The starting design is an antibody Fv modelled against the head-tail adaptor protein of Paenibacillus, where it sits across a patch of strands and loops. All structures and binding outcomes here are computed, not measured.

Target sequence: MWKPGVQQFSTQIRVQHRQETKVNGAPDISYVDADIPLGLCNWKGRGGSESVTAGTVVVADTAELTMWYRPDITEKTRMLLHDDVKLPYEVTNVENVEMRNQFMIVKVKRVVNG

Starting design: VH: QVQLQESGPGLVKPSETLSLTCTVSGFSVSRNEWHWVRQAPGKGLEWLGVIQYNQDTYYNTPFTSRLTISVDTSKNQFSLKLSSVTAADTAVYYCARSDKGALAHWGQGTLVTVSS VL: EIVLTQSPDFQSVTPKEKVTITCRASQSIVKYLHWYQQKPDQSPKLLIKHASILESGIPSRFSGSGSGTDFTLTINSLEAEDAATYYCQQNLRLLLTFGQGTKLEIK

Here is the predicted structure of the unmutated complex.
Amino acid sequence: MWKPGVQQFSTQIRVQHRQETKVNGAPDISYVDADIPLGLCNWKGRGGSESVTAGTVVVADTAELTMWYRPDITEKTRMLLHDDVKLPYEVTNVENVEMRNQFMIVKVKRVVNG
Amino acid sequence: QVQLQESGPGLVKPSETLSLTCTVSGFSVSRNEWHWVRQAPGKGLEWLGVIQYNQDTYYNTPFTSRLTISVDTSKNQFSLKLSSVTAADTAVYYCARSDKGALAHWGQGTLVTVSS
Amino acid sequence: EIVLTQSPDFQSVTPKEKVTITCRASQSIVKYLHWYQQKPDQSPKLLIKHASILESGIPSRFSGSGSGTDFTLTINSLEAEDAATYYCQQNLRLLLTFGQGTKLEIK
């Protein structure tokens, strides 16, 4: 049975979920706080990566979070690192560790523009 | 209508464990976060801790070694245990439910006196 | 830890006057600030959430403003029933904290 060191959950995040509404009949996408907005995780940065899209270099900052299982976290979720609105990381993958609903590993990405 | 009600002994001896239960009605205890807050006589509000999703607990720094918050989903209750109490732990204890971080629903509070 | 400092600690007030209470945070808490009223021998009651949003059932004479580090609770025409202690609370970060309280008494 795999168990993380829970005392190592020391990085604070704010959990927000994607919300789509309509403004003048058109989709409007925003992020709102989760019903339980605050949590602590183990945050492991993976460093930046580069890609070229339409001739533009895009740098992505990625990380892997280990945290308590929360059923509300999906690929439509984002995390604000240290509750900083300038550090939004979008969820790219969610793993329920051993399908036990105890711990989860969450992969996140933030595009960093020069 | 969400209602919360604290229960437990009003008198606890020094060095023993203070144990309180909050009974929740009108909302499932398993679906939100649940807080304990206390208020010593004549003093302000002090946040003790929270339990999220029946398992994720976060305790205020002075209480990390003495405080346990837990849930009993079969009774729709959550509980507080505070070990090794002293006279400084004499207070009114409140349970509360948050709504996106604001404590929107409070119990009536229960006075716990720590005295020999 | 985010410290919330309220001002004043105590204020004696006259009915129908405008009253303001301030809450100052030790670091920016954006708008994650909530206000509570506690009357003698009662539980706290949520008044204002997220700095400025009036909770349902709260009289419109109460309002909140501010962002960042400086926040204000205003009672535009004080009533005798508003004699109480008022607390601010932040939820930008765990661990949650309350201000020390501001007690209002009627002259």

HC and LC mark the binder's heavy and light chains, numbered sequentially rather than by an antibody scheme. CDR-H2 lies against target Ile36, Leu38, Leu40, Trp68 and the loop from Arg70 to Asp72. CDR-H3 reaches target Asp33 and Asp35, while the LC meets target Gln12, Arg14 and their neighbours. Each round tests a mutation on the baseline, the best design so far.

## Round 1: HC Gln55

Does HC Q55G make the antibody bind the target better?

Prediction: No, it binds worse. This CDR-H2 glutamine rests against target Trp68, whereas glycine makes no lasting contact, and LC Tyr32 loses its hydrogen bond to target Asp33. Lost packing and a looser loop may both contribute.

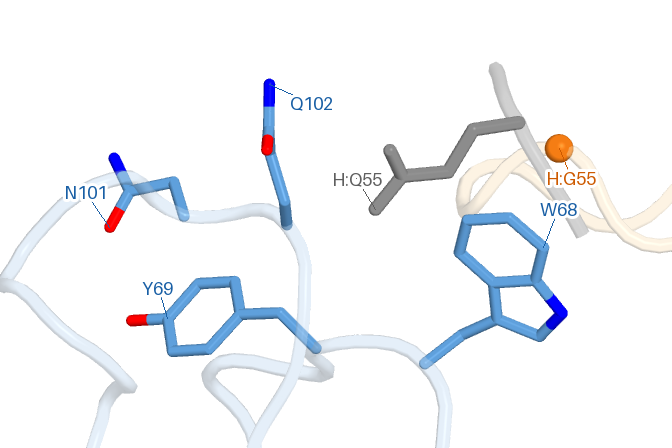
HC Q55G, with the old side chain in gray, the new residue in orange, and target Trp68, Tyr69, Asn101 and Gln102 in blue. Dashes in these pictures mark polar contacts in a single prediction; some don't hold up in repeat predictions, and the text doesn't count them.

## Round 2: HC Lys100

Would HC K100P make a stronger or a weaker binding candidate?

Prediction: Much weaker, it seems. In CDR-H3, the lysine forms a salt bridge with target Asp35 and hydrogen-bonds to the backbone of target Asp33. With proline, the binder cannot be placed reliably, perhaps because the charge is gone and the loop is constrained.

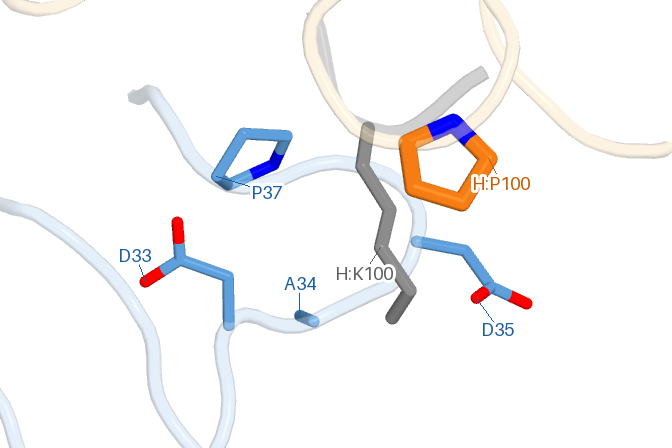
HC K100P overlaid on the baseline pose, near target Asp33 and Asp35.

## Round 3: HC Lys100

Should HC K100V be considered a downgrade from the baseline?

Prediction: Yes, a large one. Valine is short and nonpolar, unsuited to lysine's acidic partners, and the binding pose is again uncertain. Proline's rigidity is therefore unlikely to be the whole explanation.

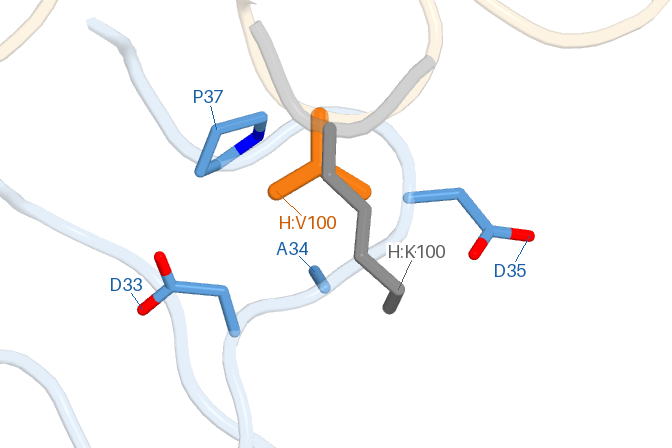
HC K100V overlaid on the baseline pose, near target Asp33 and Asp35.

## Round 4: HC Lys100

If HC K100H were the only change, would binding stay the same?

Prediction: No, it would fall sharply. No dependable pose emerges. Histidine is polar but shorter than lysine and mostly neutral, so polarity alone seems insufficient beside the target's aspartates.

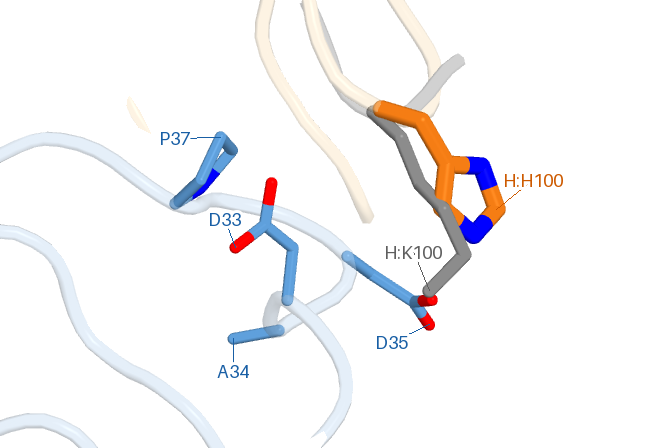
HC K100H overlaid on the baseline pose, near target Asp33 and Asp35.

## Round 5: LC Arg93

Does LC R93T improve binding?

Prediction: No, binding stays about the same, and the baseline stands. This CDR-L3 arginine touches target Gln12, hydrogen-bonds to the His82 backbone and pairs with Asp83. Threonine only grazes target Gln12 and Leu38. Nearby shifts may compensate: LC Leu94 gains packing against target Gly39 and Leu40, and LC Tyr32 switches its hydrogen bond from target Asp33 to Arg14.

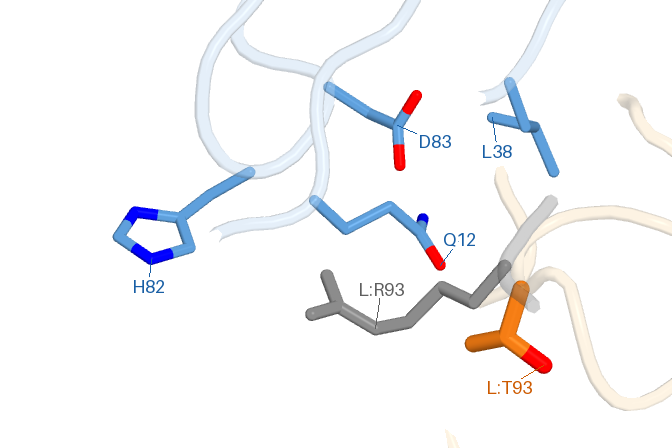
LC R93T with target Gln12, Leu38, His82 and Asp83.

## Round 6: LC Tyr32

Would LC Y32F be a stronger or a weaker binder?

Prediction: Far weaker, it seems. The CDR-L1 tyrosine lies against target Arg14 and Asp33, hydrogen-bonding to the latter. Phenylalanine lacks only the hydroxyl, yet yields no trustworthy pose. That bond disappears harmlessly in round 5, so the contacts do not fully explain the drop.

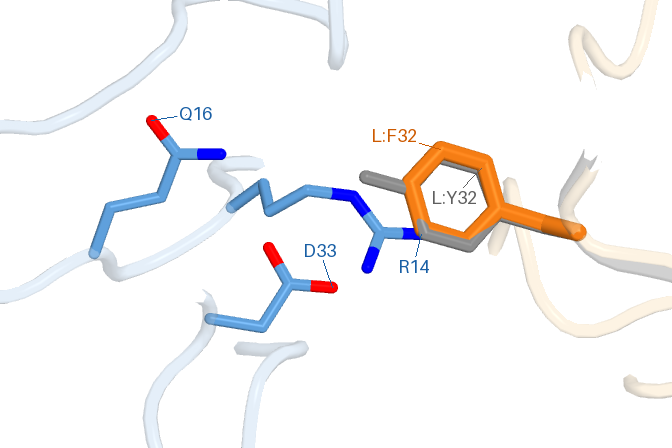
LC Y32F overlaid on the baseline pose, near target Arg14, Gln16 and Asp33.

## Round 7: HC Asp56

Is HC D56Q a downgrade from the baseline?

Prediction: No, an upgrade, and it is carried forward. Aspartate in CDR-H2 leans on target Trp68; the longer, neutral glutamine does too and adds a hydrogen bond to it. LC Leu94 also reaches target Leu40. These gains apparently outweigh losing HC Gln55's contact with target Trp68 and the hydrogen bonds from HC Tyr53 to target Asp72 and LC Tyr32 to target Asp33.

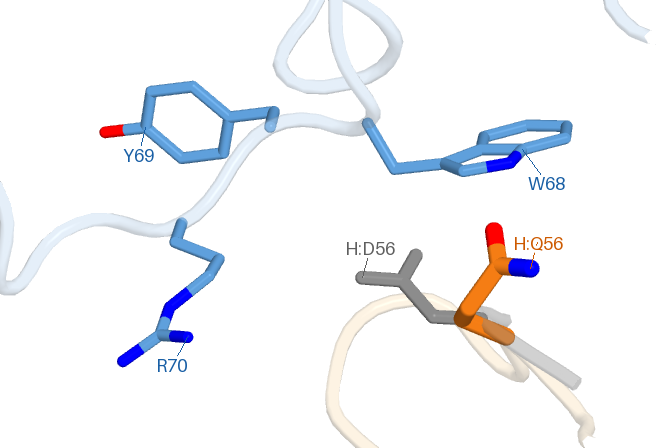
HC D56Q with target Trp68, Tyr69 and Arg70.

## Round 8: HC Gln52

With HC Q52V as the only difference from the new baseline, would binding hold steady?

Prediction: No, it would drop steeply. This CDR-H2 glutamine sits against target Ile36 and hydrogen-bonds to the Leu38 backbone. Valine's short, branched side chain cannot make that bond, which may be why its pose is unresolved.

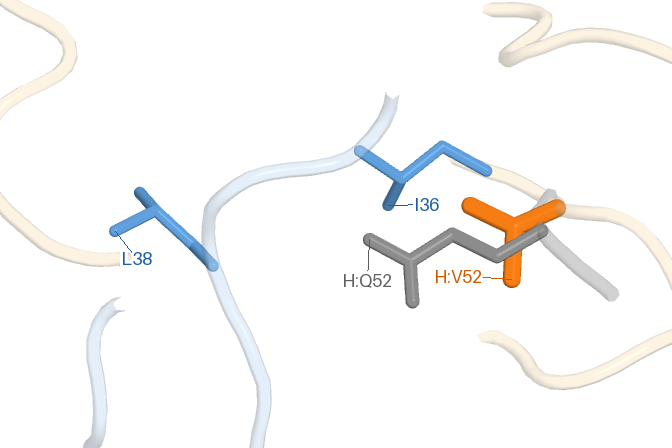
HC Q52V with target Ile36 and Leu38.

## Round 9: LC Leu92

Does LC L92E help the antibody bind?

Prediction: No, binding is about the same, so leucine stays. Its backbone, in CDR-L3, hydrogen-bonds to target Gln12 and Arg14. Glutamate keeps the Arg14 bond, loses the other and forms a salt bridge with target Lys86. Together with shifts elsewhere, this looks like an even trade.

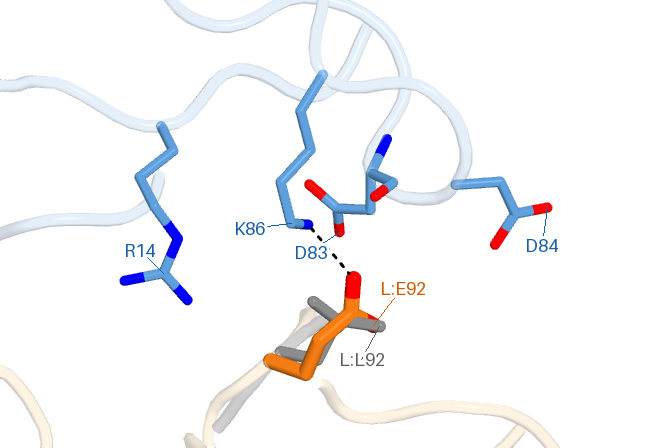
LC L92E with target Arg14, Asp83, Asp84 and Lys86.

## Round 10: HC Lys100

Would HC K100E give a stronger or a weaker candidate?

Prediction: Much weaker, apparently. Glutamate touches target Asp33 but loses lysine's hydrogen bond there and its salt bridge with target Asp35. A negative charge probably suits this acidic stretch poorly, and like the earlier replacements it removes a positive one.

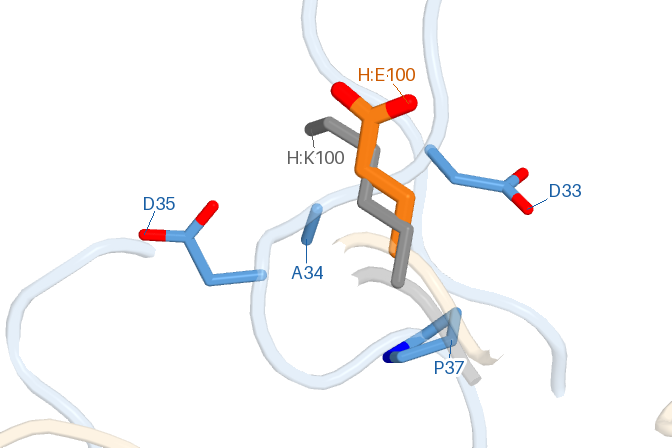
HC K100E with target Asp33, Ala34, Asp35 and Pro37.

## Round 11: LC Tyr32

Should LC Y32D count as a step down?

Prediction: Yes, a big one. Aspartate replaces ring packing against target Arg14 with a salt bridge, but also brings negative charge close to target Asp33. Repulsion may add to the cost, though the phenylalanine result suggests that this site prefers the complete tyrosine.

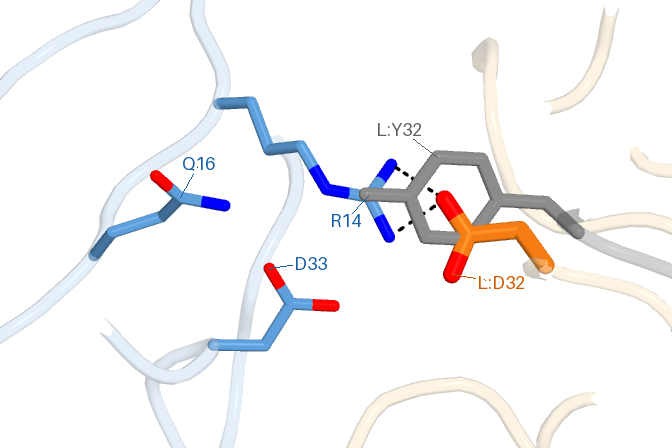
LC Y32D with target Arg14, Gln16 and Asp33.

## Round 12: LC Leu94

If only LC L94R were introduced, would binding be unchanged?

Prediction: No, it would decrease greatly. This CDR-L3 leucine nestles against target Leu38, Gly39 and Leu40 while its backbone hydrogen-bonds to target Gln12. Arginine leaves the binder without a convincing placement, plausibly because a long, charged side chain fits this nonpolar patch badly.

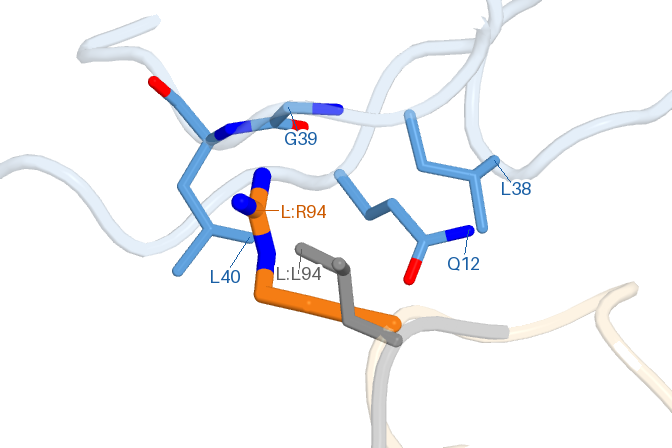
LC L94R overlaid on the baseline pose, near target Gln12, Leu38, Gly39 and Leu40.

## Round 13: HC Asn54

Does HC N54E make binding better?

Prediction: Yes, binding goes up, and the mutation joins the baseline. The CDR-H2 asparagine hydrogen-bonds to the backbone of target Asn101, whereas glutamate has no persistent contact, so the benefit seems indirect. HC Arg31 now meets target Pro71, HC Tyr53 regains its bond to target Asp72, and the backbones of HC Lys100 and target Asp35 form a hydrogen bond. HC Gln56 loses its bond to target Trp68.

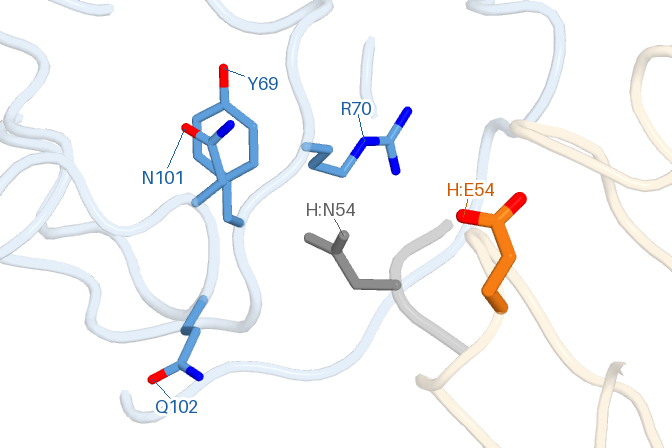
HC N54E with target Tyr69, Arg70, Asn101 and Gln102.

## Round 14: LC Asn91

Would LC N91A strengthen or weaken binding?

Prediction: Weaken it, it seems. Both residues hydrogen-bond to target Arg14 through the CDR-L3 backbone, so direct contacts do not explain the decline. Asparagine may help shape the loop: without it, LC Leu94 leaves target Leu40, although LC Arg93 gains a bond to the target His82 backbone.

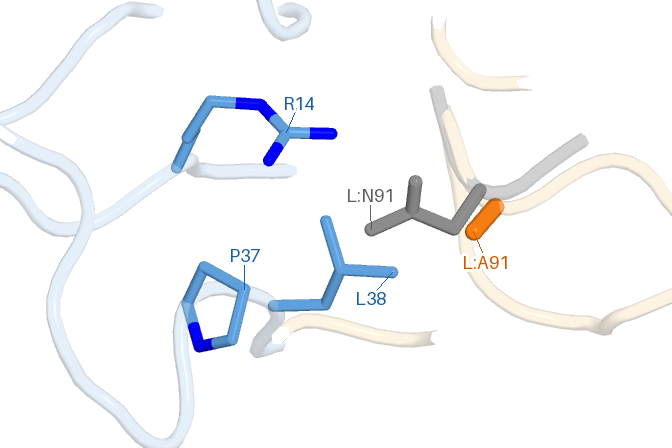
LC N91A with target Arg14, Pro37 and Leu38.

## Round 15: HC Asp99

Should HC D99Y be considered a downgrade?

Prediction: No, essentially a lateral move, and it is not kept. This CDR-H3 aspartate sits near the like-charged target Asp35. Tyrosine instead packs against Asp35 and hydrogen-bonds to it. These contacts look favorable, leaving the flat result unexplained.

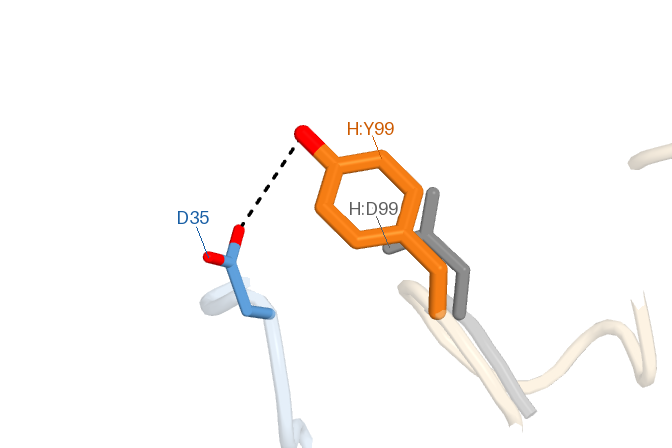
HC D99Y with target Asp35.

## Round 16: HC Glu33

If HC E33F were the sole change, would binding remain the same?

Prediction: No, it would fall a long way. The CDR-H1 glutamate rests on target Ile36. Phenylalanine meets target Gln12, Leu38, Gly39 and Leu40 instead, with the binder in a different pose. The bulky ring probably does not fit the original arrangement.

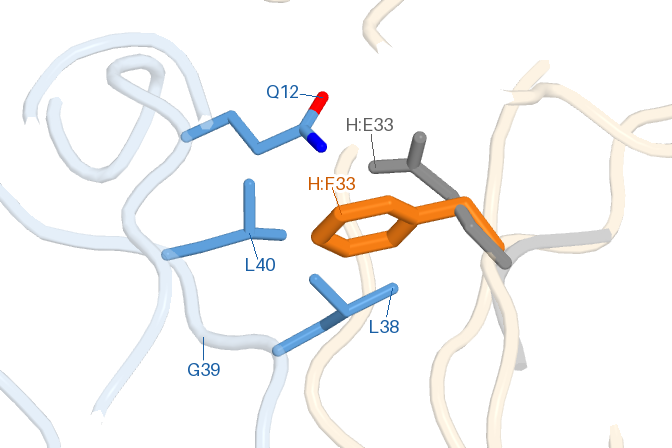
HC E33F, with the old binder overlaid on the new pose, near target Gln12, Leu38, Gly39 and Leu40.

## Round 17: HC Asp99

Does HC D99G improve binding?

Prediction: Yes, binding rises, and this becomes the baseline. Glycine removes the like charge beside target Asp35 and only brushes that residue. HC Arg97 takes over the Asp35 salt bridge from HC Lys100, and HC Gln56 reaches target Leu40. Hydrogen bonds from HC Lys100 to target Asp33 and LC Leu92 to target Gln12 are lost. Since tyrosine also removes the charge, glycine's small size or flexibility probably matters too.

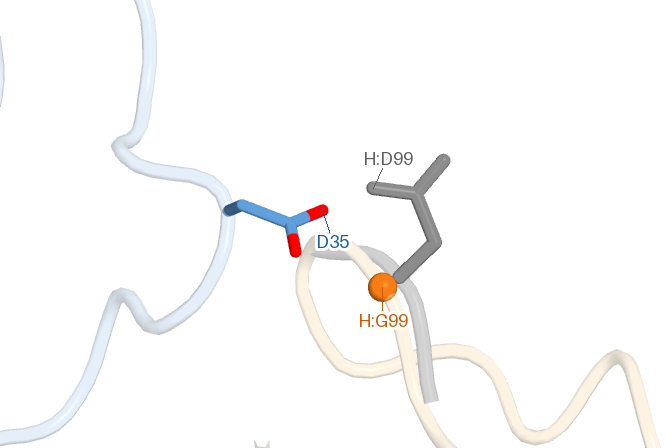
HC D99G with target Asp35.

## Round 18: HC Tyr53

Would HC Y53F be a stronger or a weaker candidate?

Prediction: Weaker, it seems. Either ring in CDR-H2 covers target Ile36, Arg70 and Pro71, but phenylalanine cannot hydrogen-bond to target Asp72. HC Gln55 and Gln56 also lose packing against target Trp68 and Leu40, respectively. Together these losses likely outweigh the hydrogen bonds gained elsewhere.

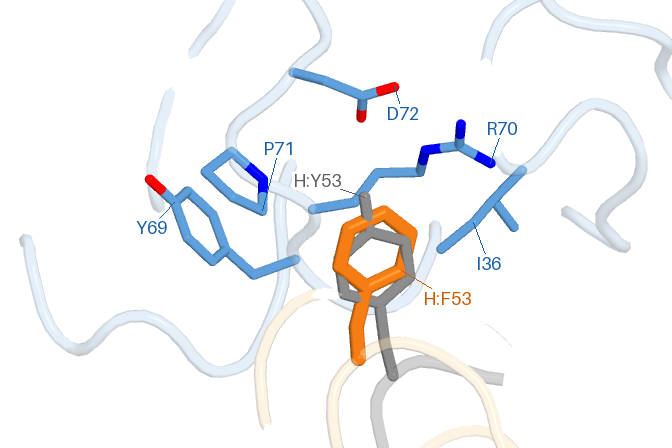
HC Y53F with target Ile36, Arg70, Pro71 and Asp72.

## What does this target want from a binder?

The top-ranked design carries HC N54E/D56Q/D99G. It has a confidently modelled interface and is predicted to bind far better than the start.

Final design: VH: QVQLQESGPGLVKPSETLSLTCTVSGFSVSRNEWHWVRQAPGKGLEWLGVIQYEQQTYYNTPFTSRLTISVDTSKNQFSLKLSSVTAADTAVYYCARSGKGALAHWGQGTLVTVSS VL: EIVLTQSPDFQSVTPKEKVTITCRASQSIVKYLHWYQQKPDQSPKLLIKHASILESGIPSRFSGSGSGTDFTLTINSLEAEDAATYYCQQNLRLLLTFGQGTKLEIK

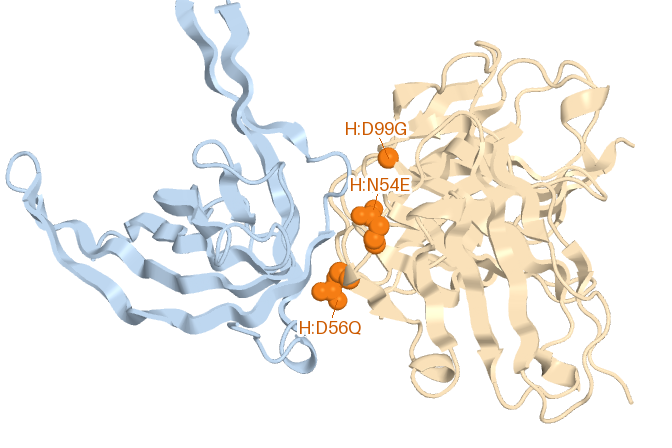
The whole final complex, with the target in pale blue, the binder in pale orange and side chains that differ from the start as orange spheres.

The predictions favor a CDR-H2 that combines packing with hydrogen bonding: HC Gln52 at the target Leu38 backbone, HC Tyr53 spanning target Ile36 and the Asp72 loop, and HC Gln55 and Gln56 against target Trp68. Glutamate is preferred to asparagine at HC 54, apparently for indirect reasons. Opposite target Asp35, they favor a positive CDR-H3, with HC Arg97 and Lys100 accompanied by glycine at HC 99.

On the LC, they favor Tyr32 against target Arg14 and Asp33, Asn91 over alanine, and nonpolar Leu94 beside target Leu38. LC 92 and 93 each tolerate the replacement tried. The predictions argue against replacing HC Lys100, removing the hydroxyl from HC Tyr53 or LC Tyr32, shortening HC Gln52 or Gln55, placing a bulky ring at HC 33, or introducing charge at LC 32 or 94.